The target is a plasmid pRiA4b Orf3-like domain-containing protein from Hyphomicrobiales, possibly just one domain of it. Its binding site is mostly loops, with a little helix, and mixes acidic side chains with aromatic ones.

Target sequence: MTISLRIEIIGIEPLIWRNVIVPSDIALDELHSVIQGAMAWQDYHLHEFNIMNQTYGIPESDEFGSEEASLDERNVLLKPLVNNGDEFIYIYDFGDNWRHKIVVENIQNDKSDPYNPVIPLCVGGERATPPEDCGGIYNYPNFVTSLKDRNHPEHKQNMKWSNAFQPEIFSISQATALIACLYVRCFEKKGKQLV

The binder is a 120-residue nanobody, numbered sequentially along its chain, with three binding loops called CDR1, CDR2 and CDR3.

Starting sequence: DVQLVESGGGLVQPGGSLRLSCAASGDTSSIVRMGWYRQAPGKQRELVATITKGGDIEYADSVKGRFTISRDNAKNTVYLQMNSLRPEDTAVYYCNARLEIRREGLINYWGQGTLVTVSS

The two are predicted to dock like this:
Amino acid sequence: MTISLRIEIIGIEPLIWRNVIVPSDIALDELHSVIQGAMAWQDYHLHEFNIMNQTYGIPESDEFGSEEASLDERNVLLKPLVNNGDEFIYIYDFGDNWRHKIVVENIQNDKSDPYNPVIPLCVGGERATPPEDCGGIYNYPNFVTSLKDRNHPEHKQNMKWSNAFQPEIFSISQATALIACLYVRCFEKKGKQLV
Amino acid sequence: DVQLVESGGGLVQPGGSLRLSCAASGDTSSIVRMGWYRQAPGKQRELVATITKGGDIEYADSVKGRFTISRDNAKNTVYLQMNSLRPEDTAVYYCNARLEIRREGLINYWGQGTLVTVSS
């Protein structure tokens, strides 16, 4: 009744990663909320999924009338799109371009149980996620350096801006709480209730 | 609104070089990606190169190793350095800016284009 996923930020070393367990009937917009919670992000930006060479998310407008529009992710279930061991891409913030590799580690046969709904949770991870709007993977190392070096020209500004961000701190329980919060909020937006 | 003004096109011999510039003006704070597309007569518009606000770069396979995209953030200007030009690179080159309007969507703006002709 669940899918186990490994989520990794592409382009940062040492690896920033999360392991999550989600309902096997999860839709892509609900999965987006799980990823936002696992990464402690606030959903301030657009996102997309790339699964089996198909983009899901938000349509683009183009003055020439040509669209490589994403398919609408709402009510698109993850399970029919993937097999155990498959990988797909999640991108959050098209300016900072946070790319994630998502690995499908375990799929169980699915029947939802309305009396025992599966609430997503985080079961592992390392390192804090880069703060919102820190400038993507090419700017992140300099941002971290600025926090460590008291003589850096941007040290004081970046310490204040980031609320003294600590790159190595990660809490599974905090991630699970954020996941649960954002997952429930996604259901409320869709006019649905858990339980 | 965003306006895009291209410059730097012209006639060049095979093996030559050109540098295109595109200056963005107006409400540029929402720009998440800028880049270059090209359209040869009778063909569809195709991607050449893009650079995101965060510095991610993509090139079409046909131009890798010959073209370099760069950005001057202070001037809101993107550049395309085109080296080892071939007759096949002859096209109108269009600057593109992709804007993220919070949670409302993505909007693309285009320049009027600058002609590049590679001919002996």

Every structure and binding effect here is computed, and none is measured. At each step, a script makes substitutions in the parent, the best nanobody so far, and the variant is compared with that parent.

Problem: What happens when CDR2 changes lysine 53 to arginine and aspartate 56 to glycine?

Solution: The pair is predicted to weaken binding. In the parent, Lys53 rests against target Gly95, while Asp56 hydrogen-bonds to target Asn97 and touches Tyr138. Glycine cannot make that side-chain bond, but the variant has no reliable pose, and either substitution could be responsible.

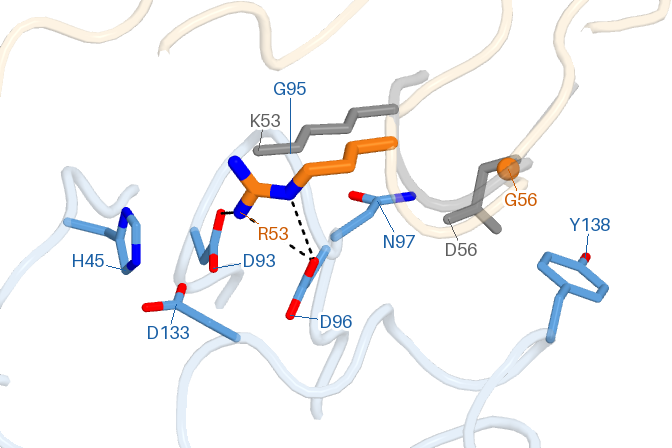
Lysine 53 to arginine and aspartate 56 to glycine near target Gly95, Asn97 and Tyr138, with old side chains gray, new ones orange and target residues blue. These views use one predicted model apiece and draw its polar contacts as dashes; some don't hold up in repeat predictions, and the text doesn't count them.

Problem: What about glycine 54 to alanine, also in CDR2?

Solution: This variant ranks lower. Gly54 makes a backbone-to-backbone hydrogen bond with target Gly95. A side chain may disturb such a close approach, though the alanine's placement is uncertain.

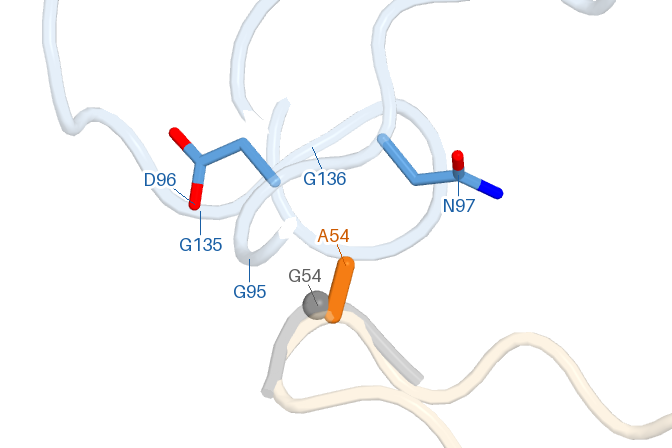
Glycine 54 to alanine beside target Gly95, Asp96 and Asn97.

Problem: What does asparagine 108 to serine do in CDR3?

Solution: Predicted binding is essentially unchanged, so the parent stays. Asn108 hydrogen-bonds to the backbone of target Ser61. Serine is polar too, but the model is too uncertain to show what it contacts.

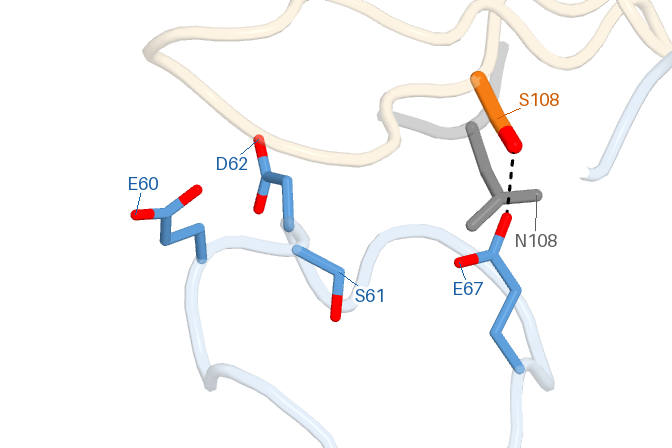
Asparagine 108 to serine near target Glu60, Ser61 and Asp62.

Problem: How does aspartate 56 to valine fare?

Solution: It is expected to hurt. Valine's nonpolar side chain cannot hydrogen-bond to target Asn97 as Asp56 does. That is a plausible cause, although no dependable pose confirms it.

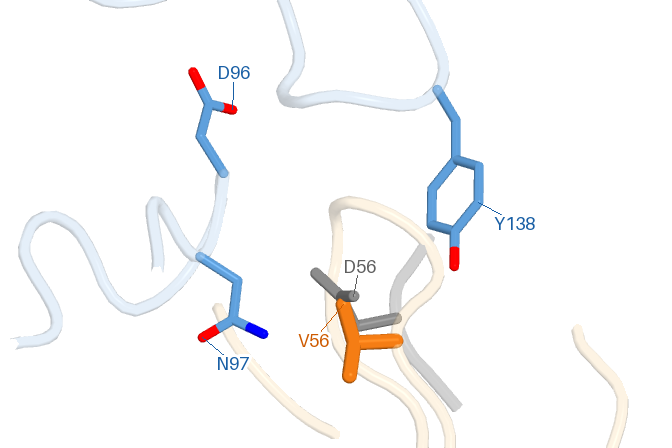
Aspartate 56 to valine beside target Asn97 and Tyr138.

Problem: What follows from threonine 52 to phenylalanine in CDR2?

Solution: The variant is predicted to bind worse. Thr52 only grazes target Phe94, Gly95 and Asn97. A rigid ring may not fit there, but its position is unresolved.

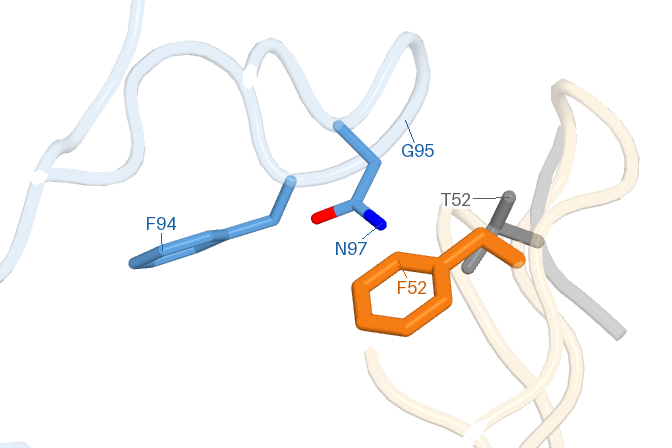
Threonine 52 to phenylalanine near target Phe94, Gly95 and Asn97.

Problem: And glycine 55 to arginine, in the same loop?

Solution: It ranks lower. Gly55 just brushes target Tyr138, and the variant cannot be placed with confidence. The contacts explain little, though the loop may need glycine's flexibility.

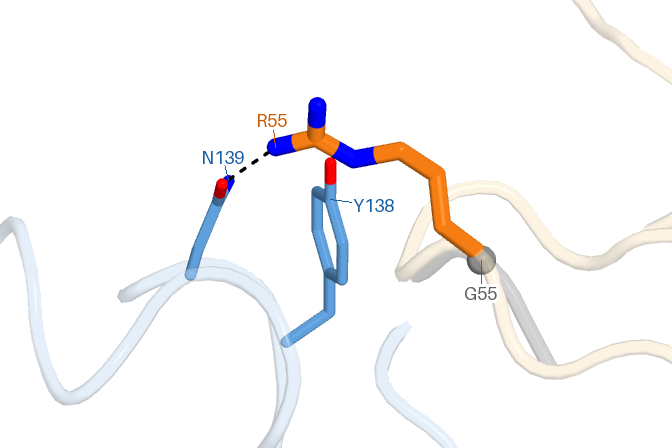
Glycine 55 to arginine near target Tyr138 and Asn139.

Problem: What if CDR3 changes arginine 103 to asparagine and glycine 105 to tyrosine?

Solution: Together they are predicted to strengthen binding, and the variant becomes the parent. Arg103 forms a salt bridge with target Asp43 and a hydrogen bond to its backbone. Asn103 gives up the bridge, keeps the backbone bond and settles against target His45. Tyr105, like the glycine, only skims target Leu46. The gain cannot be assigned to either alone.

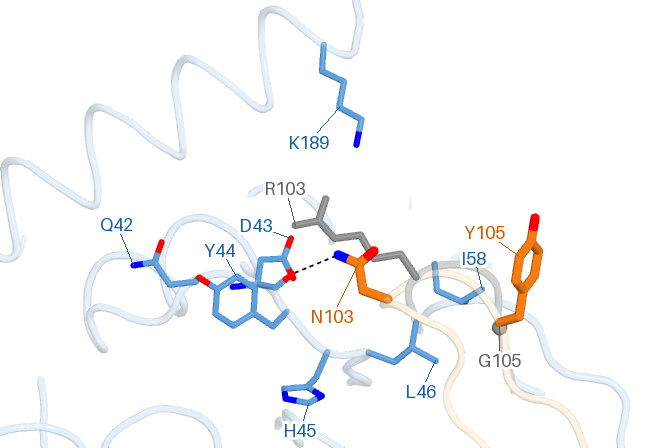
Arginine 103 to asparagine and glycine 105 to tyrosine near target Asp43, His45 and Leu46.

Problem: How do threonine 52 to leucine and asparagine 108 to serine work together?

Solution: The combination is expected to help, and both are carried forward. In this parent, Thr52 hydrogen-bonds to the backbone of target Gly95, whereas Leu52 leans on target Asn97. Asn108 now scarcely reaches target Glu60, while Ser108 hydrogen-bonds to target Glu63. Serine alone was neutral earlier, which hints at a role for leucine, though that was in a different parent.

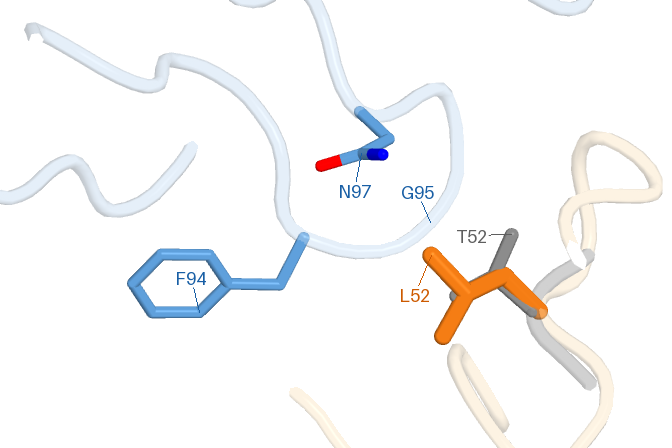
Threonine 52 to leucine beside target Phe94, Gly95 and Asn97.

Problem: What is the effect of arginine 98 to glutamine in CDR3?

Solution: Predicted binding is far weaker. Arg98 forms a salt bridge with target Glu67 here, having paired with Glu60 in the starting design. The variant's pose is unreliable, but neutral glutamine probably suits this acidic stretch less well than a positive charge.

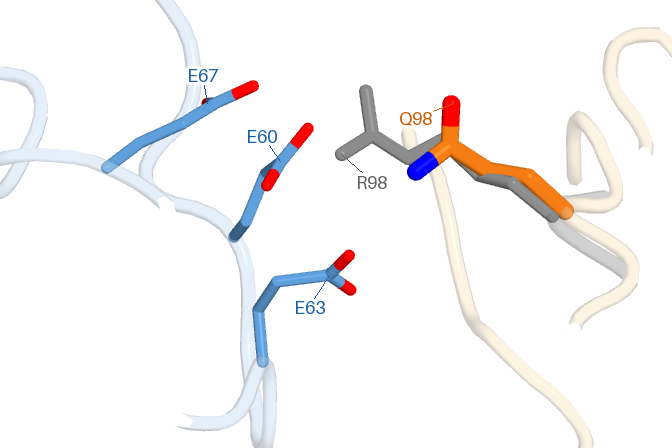
Arginine 98 to glutamine, laid onto the parent's pose, near target Glu60, Glu63 and Glu67.

Problem: What about glutamate 100 to isoleucine, also in CDR3?

Solution: It ranks much lower, with no trustworthy pose. Glu100 nestles against target His45 and Leu46, hydrogen-bonding to the histidine and to the leucine's backbone. It also lies near the like charge of target Asp93. Isoleucine would remove that repulsion, but the hydrogen bonds seem to be worth more.

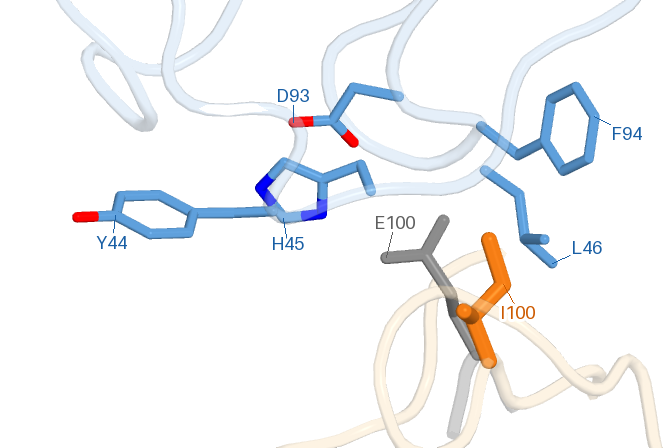
Glutamate 100 to isoleucine, laid onto the parent's pose, near target His45, Leu46 and Asp93.

Problem: How does asparagine 103 to valine compare?

Solution: It is expected to hurt badly. Asn103 bonds to the backbone of target Asp43 and touches His45. Valine's side chain offers no hydrogen bond, a likely explanation even though the model leaves its contacts unclear.

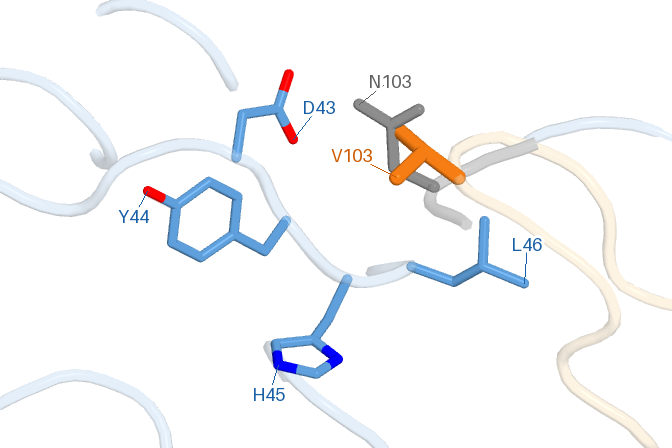
Asparagine 103 to valine near target Asp43, Tyr44 and His45.

Problem: What comes of aspartate 56 to asparagine with asparagine 103 to methionine?

Solution: The pair is predicted to bind worse. Asn56 stays against target Asn97 and Tyr138 but loses the hydrogen bond to Asn97. Met103 touches target Tyr44 in place of His45 and drops the bond to Asp43. Binder Tyr105 and Leu106 gain contacts with target Ser61, and Leu106 with Glu63, apparently too little to compensate.

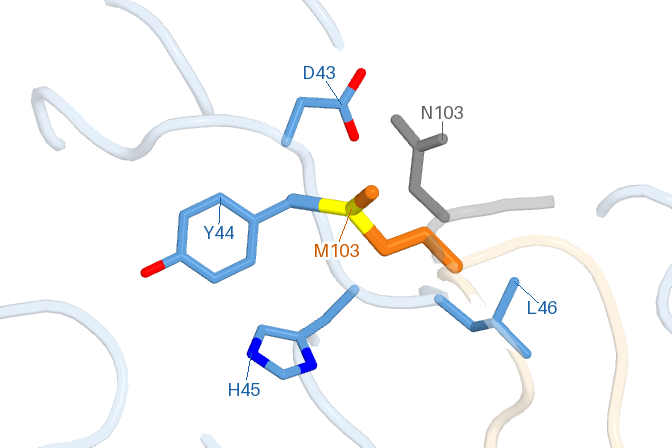
Asparagine 103 to methionine near target Asp43, Tyr44 and His45.

Problem: What does serine 29 to phenylalanine do in CDR1?

Solution: It is predicted to strengthen binding greatly, and this becomes the parent. Neither residue makes steady contact with the target. Elsewhere, binder Asn103 gains contact with target Tyr44, Tyr105 meets target Ser61, and Leu106 forms a backbone hydrogen bond with that serine. The ring may act indirectly by shaping the loops. Similar contacts appear in the previous step's lower-ranked variant, however, so they do not fully explain the gain.

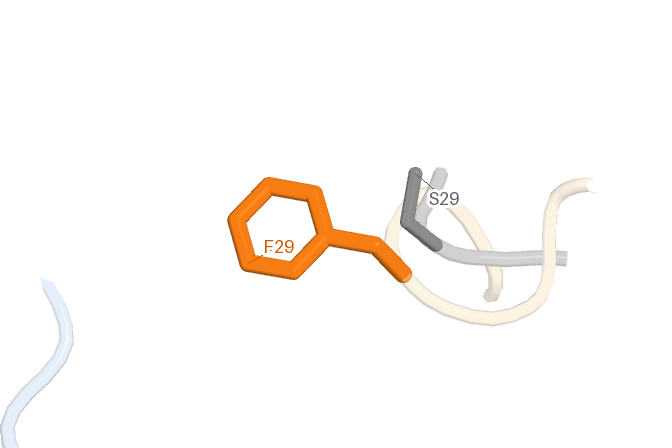
Serine 29 to phenylalanine, with no target residue close enough to be drawn.

Problem: What happens with leucine 106 to tyrosine in CDR3?

Solution: The variant ranks lower. Tyr106 keeps leucine's contacts with target Leu46, Glu63 and Phe94, along with the backbone bond to Ser61. But binder Ser108 loses its backbone hydrogen bond to target Glu63, suggesting that the larger ring nudges the loop.

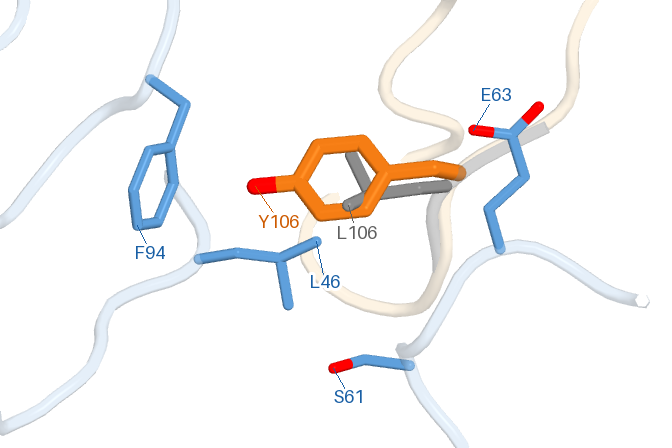
Leucine 106 to tyrosine among target Leu46, Ser61, Glu63 and Phe94.

Problem: How about glycine 54 to asparagine with asparagine 103 to tyrosine?

Solution: This pair is predicted to bind far worse. Asn54 keeps the backbone bond to target Gly95 and adds one to the backbone of Asp96. Tyr103 still touches target Tyr44 but loses Asp43 and His45. Binder Asp56 gives up its packing against target Asn97 and bonds to Tyr138, while binder Glu104 bonds to target Ser61. The new bonds may not repay the losses, and the two substitutions cannot be separated.

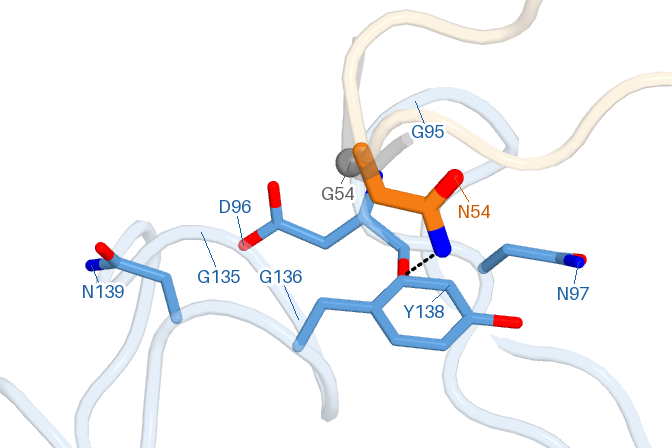
Glycine 54 to asparagine near target Gly95, Asp96 and Asn97.

Problem: What results from arginine 98 to leucine with tyrosine 105 to aspartate?

Solution: Together they are expected to hurt. Arg98's salt bridge, now with target Glu63, disappears, and Leu98 finds no stable partner. Where Tyr105 lies against target Ser61, Asp105 brings a negative charge near target Glu60. Binder Asn103, Leu106 and Ser108 also lose contacts. Both substitutions make the loop more negative, which probably suits this acidic surface poorly.

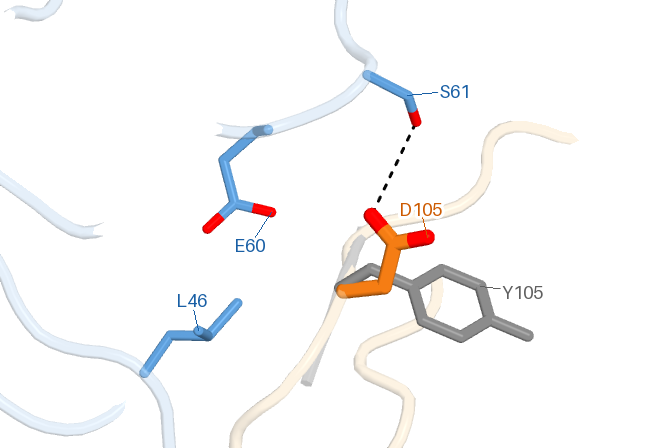
Tyrosine 105 to aspartate near target Leu46, Glu60 and Ser61.

Problem: What happens on changing leucine 52 back to threonine?

Solution: It ranks far lower. Thr52 regains its hydrogen bond to the backbone of target Gly95 but gives up leucine's contact with Asn97. In CDR3, Leu106 picks up target Glu60 but loses its bond to Ser61, and Ser108 loses its bonds to target Glu63. This single substitution shows that leucine matters here, perhaps by setting how the whole nanobody sits.

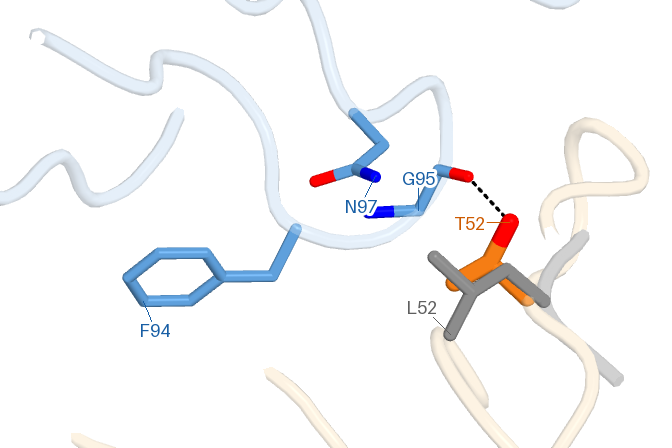
Leucine 52 to threonine beside target Phe94, Gly95 and Asn97.

The best design carries serine 29 to phenylalanine, threonine 52 to leucine, arginine 103 to asparagine, glycine 105 to tyrosine and asparagine 108 to serine. It is predicted to bind far better than the start, and its interface is modelled with confidence.

Final sequence: DVQLVESGGGLVQPGGSLRLSCAASGDTFSIVRMGWYRQAPGKQRELVATILKGGDIEYADSVKGRFTISRDNAKNTVYLQMNSLRPEDTAVYYCNARLEIRNEYLISYWGQGTLVTVSS

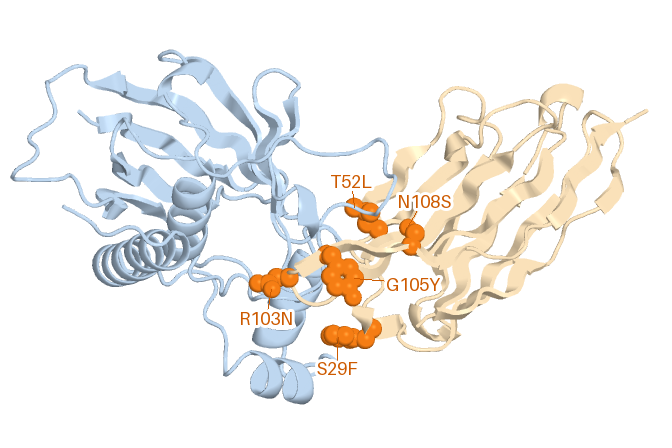
The whole final complex, with the target pale blue, the binder pale orange and side chains that differ from the start as orange spheres.

So what does this target want? Around its Gly95, Asn97 and Tyr138, the predictions favor a CDR2 with a medium-sized hydrophobic leucine at 52, glycines at 54 and 55, and a hydrogen-bonding aspartate at 56. Facing target Asp43 through Leu46, they favor the polar Glu100 and Asn103. Along the target's acidic stretch, they favor a positive Arg98 and a leucine at 106 that also reaches target Leu46 and Phe94. Tyr105 and Ser108 fit there too, though their individual benefit is unproven. Phe29 is strongly favored despite making no steady target contact.

The predictions argue against nonpolar replacements at binder positions 56, 100 and 103, aromatic rings at 52 and 106, and removing the charge at 98. They also suggest caution about placing an acid near target Glu60.